Side-chain swaps in a minibinder against 6-phosphogluconolactonase

An exposed strand is an awkward thing to bind: its backbone needs hydrogen-bond partners in exact register, while the side chains around it mix acids, bases and hydrophobic groups. That was the problem posed by 6-phosphogluconolactonase from Acidimicrobiia, where the site comprised the N-terminal strand, neighbouring helices and the tail of the chain.

Target sequence: MDVRIAESAEEAAGFAGAWLADRLREAIALRGEVSLAVSGGSTAPGLFAALAGEPDVAWPAVSLWQVDERVAPDGDPDRNAGQLDALPSAATVHLMPVTAPDLSIACDEYASTLPEQFDVVHLGVGPDGHTASWPPGDPVAYDSHPVAMSAEYQGRRRMTLTPGVVNAATWRLVYVLGASKSDVVASWLRGDDSLPIGLVEERSTVVVLDPGASSGLPQ

Starting binder, 67 residues: MEKVLFAIHFRIDGRDIRIEIRKRPEGLSPSRIRKIAERIKEALKRHGAKEVEIVSIEVLKIEYVSR

Predicted starting complex, target first:
């Protein structure tokens, strides 16, 4: 697992955005298309803006999925879907159907749209060690279905890709900013097996940290 | 401006973790780079790692220069 410590949040976004763009360009050059799954959260807009600013990405060849989504009405500010507006509209977008009347059926329907293997998956990490929508102690992290529902977490049930899908991807980016993450990052790197982020495959995984998120690793 | 890029390969309770760090060249030496690696090792041990090995340190002189 390769960890890159950036000198600022801006440099972290620039590096991670360029890294994602390179993975997209490589897959498009090889196969004429690329599959990307992205997470939401407070760090997502800056990353997506950096990625969108990268030159020579054939966005009509890009298919986007969500790693997770909050159960909330369309247009609700808690939805991750609204953050995808920072990415070029030429991409094909597969939104998680979290407003469907039967979420179990909706999970199976979304699972039927997934590629056999994602080219790239983008993840964040919460202060509690959650990634995607795998809260600590939630059985969703052991679910063998490709797409599943978490229990209520921070006031919302969530639809999520499960570890099997995330870990089957060719590449993973873990993107973490801010001093509130310093302890969880240090705990993750030391191998705390209680953290949901610890379920993520380390081979072909790049971690990008800013100074705040890396502050538990003094230099 | 020029930065020194180096990578520290840790083995942390059997896991291989490579950490890439950029530093200004002023005051940077092999002993200073080793001290940075030892501080990270010490922090990981304080967070509960049982065994932390510094497997290797690679100094990468080529970094895209911040302009």
């Amino acid at each position: 697992m390769d960890v890159r410590i950036a000198e600022s949040a801006e440099e972290a976004a620039g590096f991670a955005g360029a890294w994602l763009a390179d993975r997209l360009r490589e897959a498009i050059a090889l196969r004429g298309e690329v599959s990307l799954a992205v997470s939401g959260g407070s760090t997502a807009p800056g990353l997506f803006a950096a990625l969108a600013g990268e030159p020579d990405v054939a966005w009509p060849a890009v298919s986007l999925w969500q790693v997770d989504e909050r159960v909330a009405p369309d247009g609700d500010p808690d939805r991750n879907a609204g953050q995808l507006d920072a990415l070029p509209s030429a991409a094909t977008v597969h939104l998680m159907p979290v407003t469907a009347p039967d979420l179990s059926i909706a999970c199976d329907e979304y699972a039927s749209t997934l590629p056999e293997q994602f080219d790239v998956v983008h993840l964040g990490v919460g202060p509690d060690g959650h990634t995607a929508s795998w809260p600590p102690g939630d059985p969703v992290a052991y679910d063998s279905h490709p797409v599943a529902m978490s229990a209520e977490y921070q006031g919302r049930r969530r639809m999520t890709l499960t570890p099997g899908v995330v870990n089957a991807a060719t590449w993973r980016l873990v993107y973490v900013l801010g001093a509130s993450k310093s302890d969880v990052v240090a705990s993750w790197l030391r191998g705390d097996d209680s953290l949901p982020i610890g379920l993520v495959e380390e081979r072909s995984t790049v971690v990008v940290l800013d100074p705040g998120a890396s502050s538990g690793l003094p230099q | 401006m020029e930065k020194v890029l180096f990578a520290i390969h840790f083995r942390i309770d059997g896991r291989d973790i490579r950490i890439e760090i950029r530093k200004r060249p002023e005051g940077l030496s092999p002993s200073r780079i080793r001290k940075i690696a030892e501080r990270i090792k010490e922090a990981l041990k304080r967070h509960g790692a049982k065994e932390v090995e510094i497997v290797s340190i690679e100094v990468l002189k080529i970094e895209y220069v911040s302009r």

The starting binder paired its second strand with the target's N-terminal strand and laid its first helix against target L189, R190 and the tail from L217 to Q219. All structures, and all verdicts on whether binding rose, fell or held, came from computation rather than experiment. Each mutant was made from, and compared with, the best design so far, called the reference.

1. Modeling suggested that, upon the swap E20S, the binder gained a great deal of affinity. In the second strand, E20 had formed a salt bridge with target R4 but also lay close to the like charge of target D2. Serine kept the main-chain pairing with target V3 and I5 and added a hydrogen bond to the V3 backbone. Binder K3 and R22 also gained contacts with target E7. Relief from repulsion and the new hydrogen bond plausibly outweighed the lost salt bridge. This mutant became the reference.

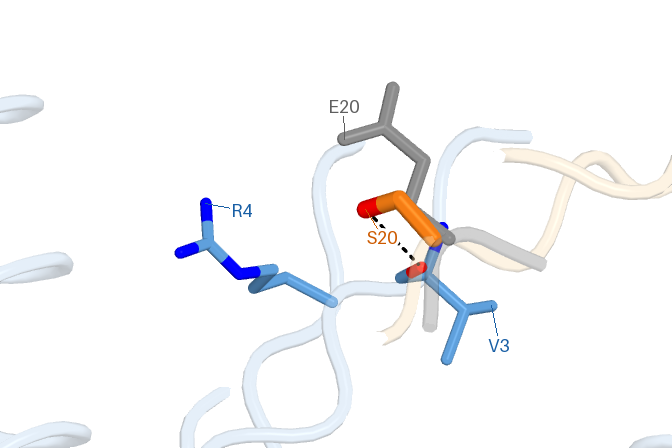
E20S beside target V3 and R4, with the old side chain in gray, the new one in orange and target residues in blue. Throughout, dashed lines are the polar contacts of just the one model drawn; the text follows the consensus of the predictions, so the two can differ.

2. Think of A43L as a large predicted downgrade to binding. From the binder helix, alanine had rested against target P218, whereas leucine met L217. Binder I40 picked up P218, but L44 lost target L217, I21 lost target Q219, and S20 lost its added hydrogen bond. Such scattered changes suggested that the bulkier side chain had disturbed the seating of the binder. Alanine stayed.

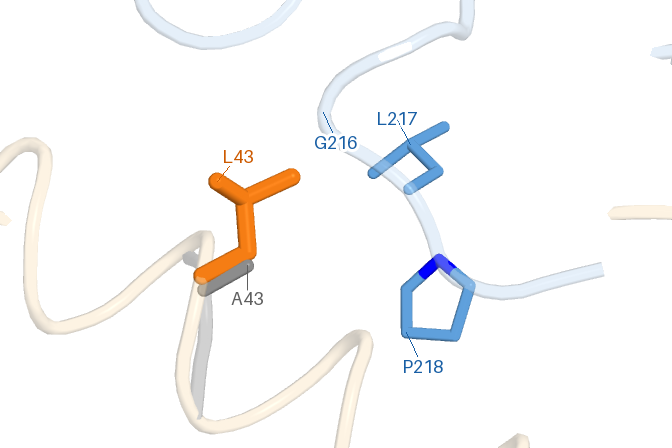
A43L with target G216, L217 and P218.

3. In comparison to the reference, the binder carrying K23Y showed a large loss of computed affinity. K23, at the end of the second strand, had lain against target Q219, while tyrosine found no lasting partner. Binder R18 gained a salt bridge to target D2, and binder R22 lost its bridge to target E7. A rigid ring may have been unable to follow the tail as a flexible lysine could, and the swap was dropped.

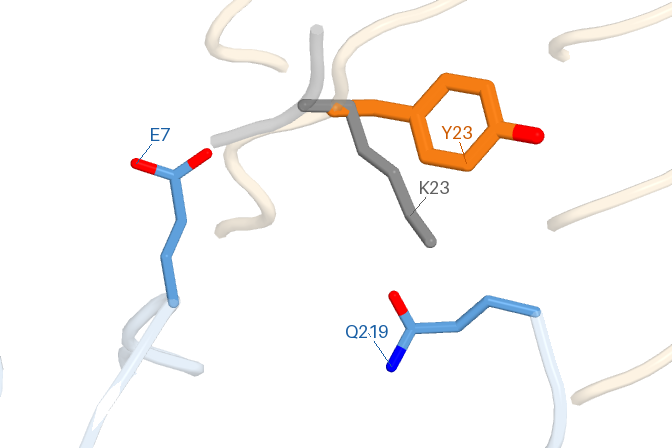
K23Y with target E7 and Q219.

4. R15E probably impaired binding, and by a wide predicted margin. This second-strand arginine had donated hydrogen bonds to the backbone of target W188 and L189 and formed a salt bridge with target E202. The mutant could not be placed reliably on the target, so its contacts were unknown. Glutamate, however, cannot donate to backbone carbonyls and would be expected to repel E202. Arginine was retained.

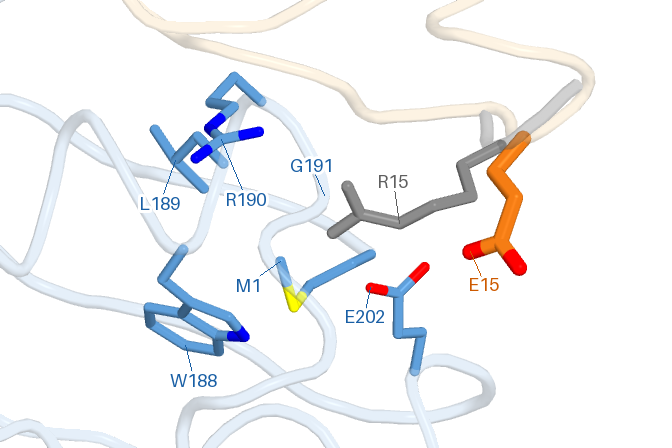
R15E laid onto the reference's pose, with target M1, W188, L189, R190, G191 and E202.

5. With K23Q on the binder, predicted affinity decreased relative to the reference. Glutamine only grazed target Q219, and binder S20 lost its added hydrogen bond to target V3. A flexible polar side chain was apparently not enough, which pointed to lysine's reach or its positive charge. The reference stood.

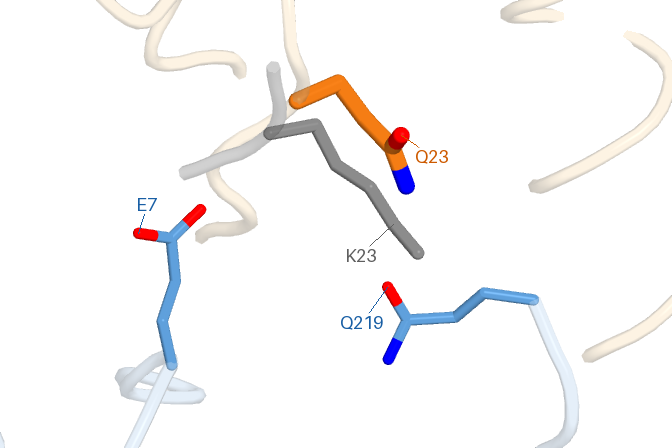
K23Q with target E7 and Q219.

6. Modeling suggested that, upon K23L, the binder lost much of its affinity. Leucine made no persistent contact with the target, so aliphatic character alone did not reproduce the packing on target Q219. Tyrosine, glutamine and leucine had all removed a positive charge near the end of the target chain, and all had weakened that contact, although charge and shape could not be separated as causes. Lysine was kept.

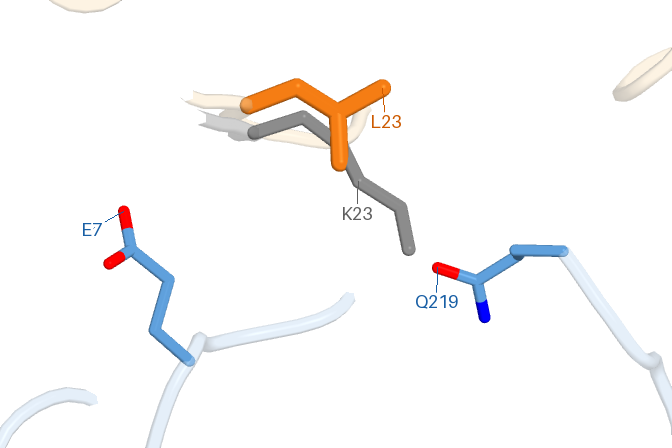
K23L with target E7 and Q219.

7. Think of I40M as a neutral swap for predicted binding. Methionine sat against target L217 just as isoleucine had from this helix position. Binder K23 gained a hydrogen bond to target Q219 and binder A43 reached L217, without any clear benefit. Either hydrophobic side chain seemed able to cover the leucine, and the reference kept isoleucine.

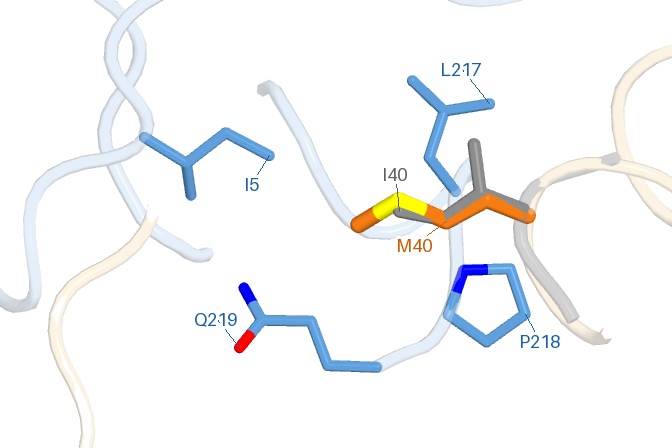
I40M with target I5, L217, P218 and Q219.

8. In comparison to the reference, the binder carrying R18N and R22L showed a gain in modelled affinity. Both swaps lay in the second strand. N18 preserved the main-chain pairing with target M1 and V3 and added a hydrogen bond to target D2. L22 gave up salt bridges with target E7 and E11 and merely brushed the surface, but it removed a positive charge from beside target R4. Either change might have helped, and this mutant could not apportion the credit. Both were carried into the new reference.

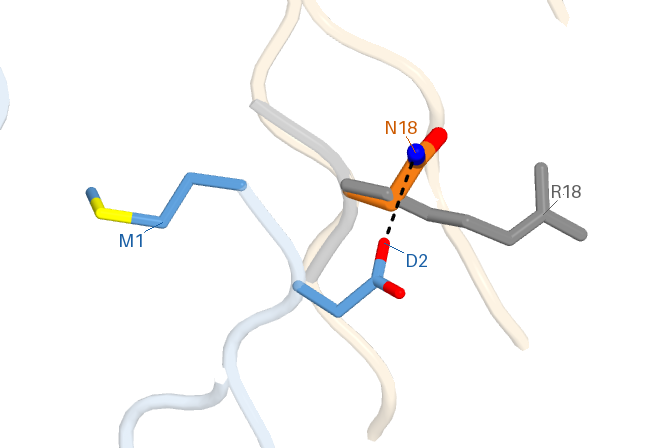
R18N with target M1 and D2.

9. A49W was predicted to impair binding severely. The alanine, in the loop after the binder helix, had been tucked against target R190. With tryptophan there was no trustworthy placement of the binder. The simplest inference was that an indole did not fit where a methyl group had, and the swap was discarded.

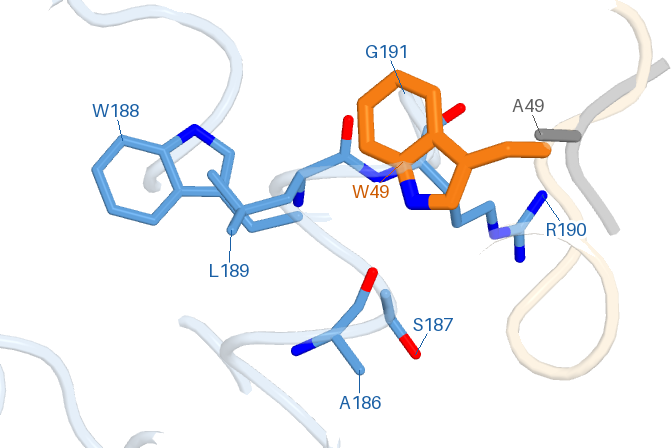
A49W laid onto the reference's pose, with target A186 through G191.

10. With S20V and A49R on the binder, predicted affinity fell far below the reference, and again no dependable complex emerged. Valine lacks the hydroxyl that serine could offer the backbone of target V3, while arginine would bring bulk and like charge up to target R190. Crowding at position 49 would agree with the tryptophan result, but either swap could have been responsible. Neither was kept.

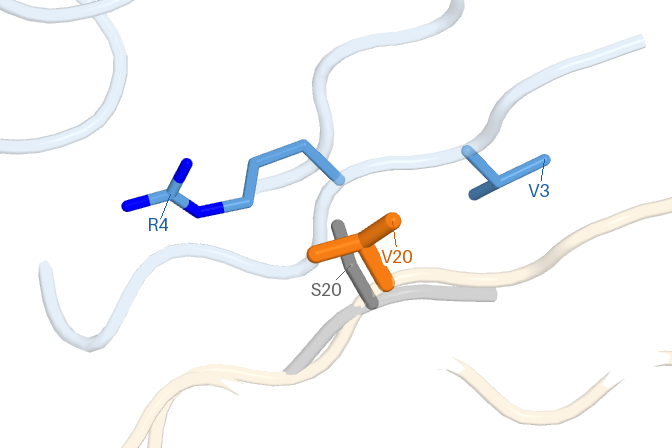
S20V laid onto the reference's pose, with target V3 and R4.

11. Modeling suggested that, upon H47Y, the binder gained affinity. Near the end of the binder helix, histidine had touched target A186 and made a main-chain hydrogen bond to target R190. Tyrosine preserved these, extended its packing to target D183, R190 and G216, and hydrogen-bonded to D183. Binder A43 also gained contact with target L217. The longer ring with its polar tip seemed to suit a patch bordered by a carboxylate. This mutant became the reference.

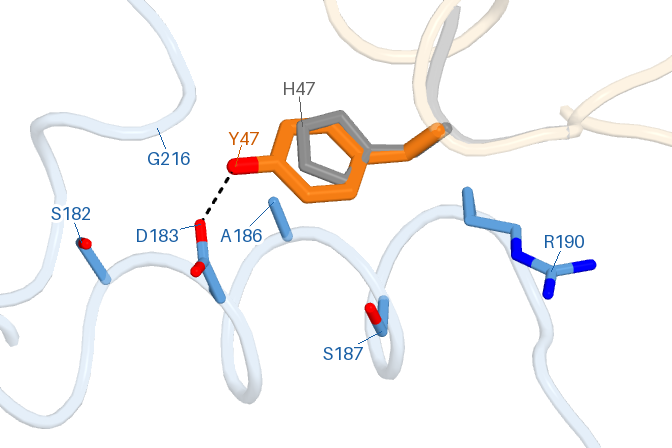
H47Y with target S182, D183, A186, S187, R190 and G216.

12. Think of N18R, a return to the starting residue, as neutral for computed binding. The hydrogen bond to target D2 disappeared, while the main-chain pairing with target M1 and V3 survived. The bond to D2 therefore looked dispensable, at least in this background. The reference kept asparagine.

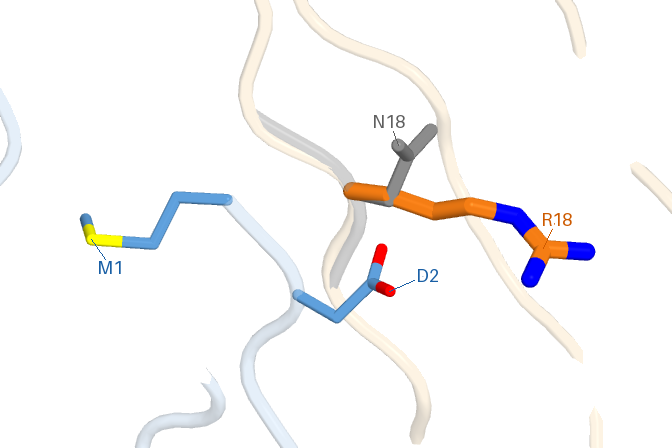
N18R with target M1 and D2.

13. In comparison to the reference, the binder carrying R24P showed essentially no change in predicted affinity. In the loop after the second strand, the backbone of R24 had hydrogen-bonded to target E7. Proline, which has no amide hydrogen, only skimmed that residue. This peripheral bond may have been worth little, or a stiffer loop may have offset its loss. The swap was not adopted.

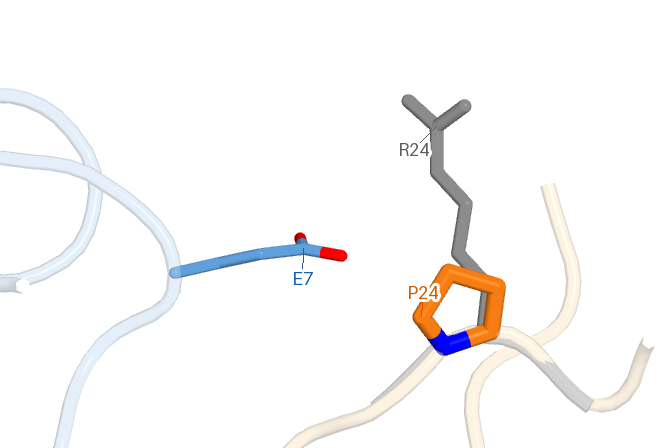
R24P with target E7.

14. H9N with N18R probably made no difference to binding, as modelled. Position 9, in the first strand, had no stable target contact with either side chain. R18 kept the strand pairing and leaned on target D2 instead of hydrogen-bonding to it, and binder K3 lost its salt bridge to target E11. These exposed polar contacts appeared to count for little, and the reference was unchanged.

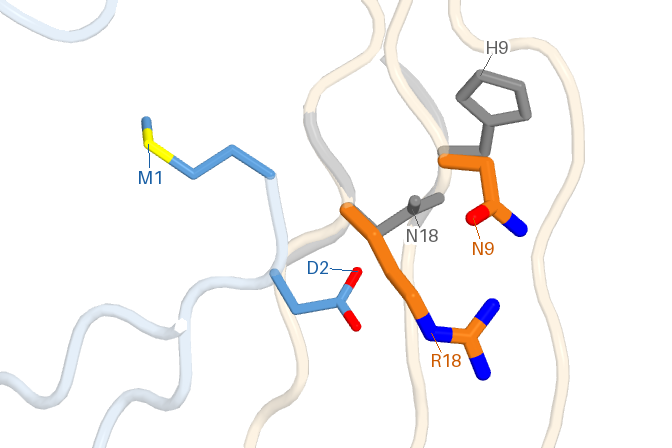
N18R and H9N, with target M1 and D2.

15. With N18R and R39N on the binder, predicted affinity roughly matched the reference. Position 18 again lost its hydrogen bond to target D2 while holding the backbone pairing. In the helix, position 39 made only glancing contact with target P218 and Q219 as either arginine or asparagine, so there was presumably little to lose. Neither swap was carried forward.

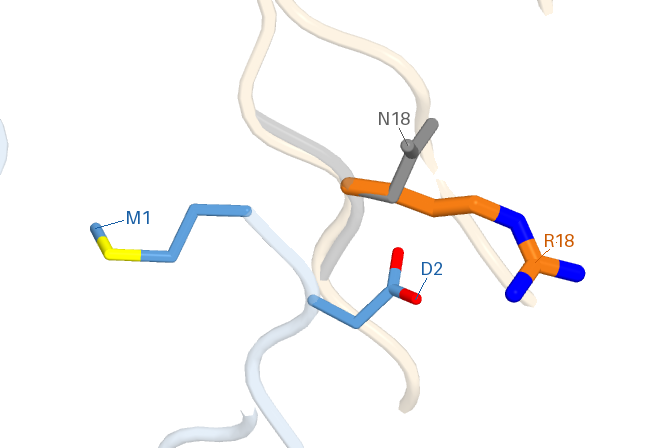
N18R with target M1 and D2.

16. Modeling suggested that, upon L22R, the binder retained its affinity. Arginine recovered its salt bridges with target E7 and E11, along with its proximity to the like charge of target R4, while binder K3 lost its bridge to E11. These effects may have cancelled, and leucine stayed. With Y47 present, undoing either half of the eighth mutant alone had made no clear difference, so that earlier gain could not be assigned to one swap.

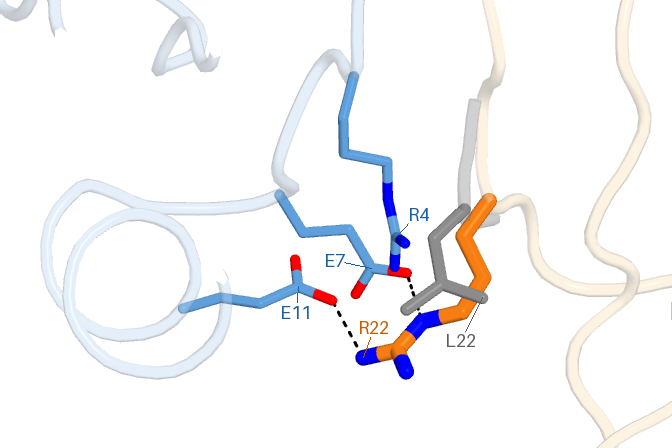
L22R with target R4, E7 and E11.

The best design was the eleventh mutant, which carried R18N, E20S, R22L and H47Y. It was predicted to bind far better than the starting design, with a confidently modelled interface.

Final binder: MEKVLFAIHFRIDGRDINISILKRPEGLSPSRIRKIAERIKEALKRYGAKEVEIVSIEVLKIEYVSR

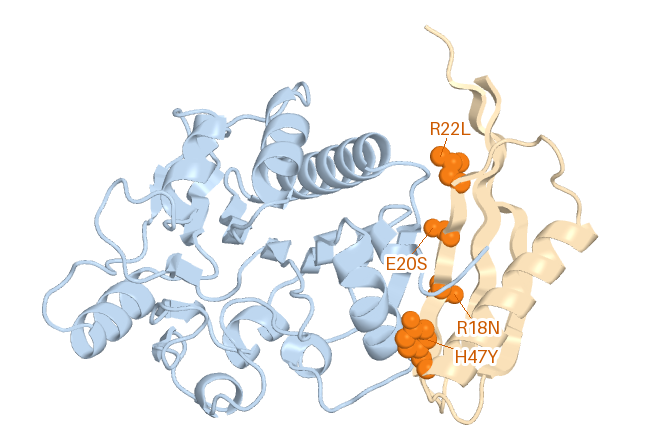
The whole final complex, with the target in pale blue, the binder in pale orange and side chains that differ from the start as orange spheres.

The predictions favored a binder that paired its second strand with target M1, V3 and I5 through the backbone of positions 16, 18 and 20. At position 20 they preferred a small hydrogen-bonding serine to an acid near target D2. Flanking that pairing, they favored arginine at 15, for target E202 and the backbone of W188 and L189, and lysine at 23, for target Q219. Binder positions 9, 18, 22, 24 and 39 tolerated the alternatives tried.

On the binder helix, the models favored a hydrophobic face against target L189, R190, L217 and P218, with isoleucine or methionine at 40, alanine at 43 and a leucine at 44 that was never varied. Extra size was rewarded at 47, where tyrosine reached target D183. The predictions argued against bulk at 43 or 49, charge reversal at 15 and uncharged replacements for lysine at 23.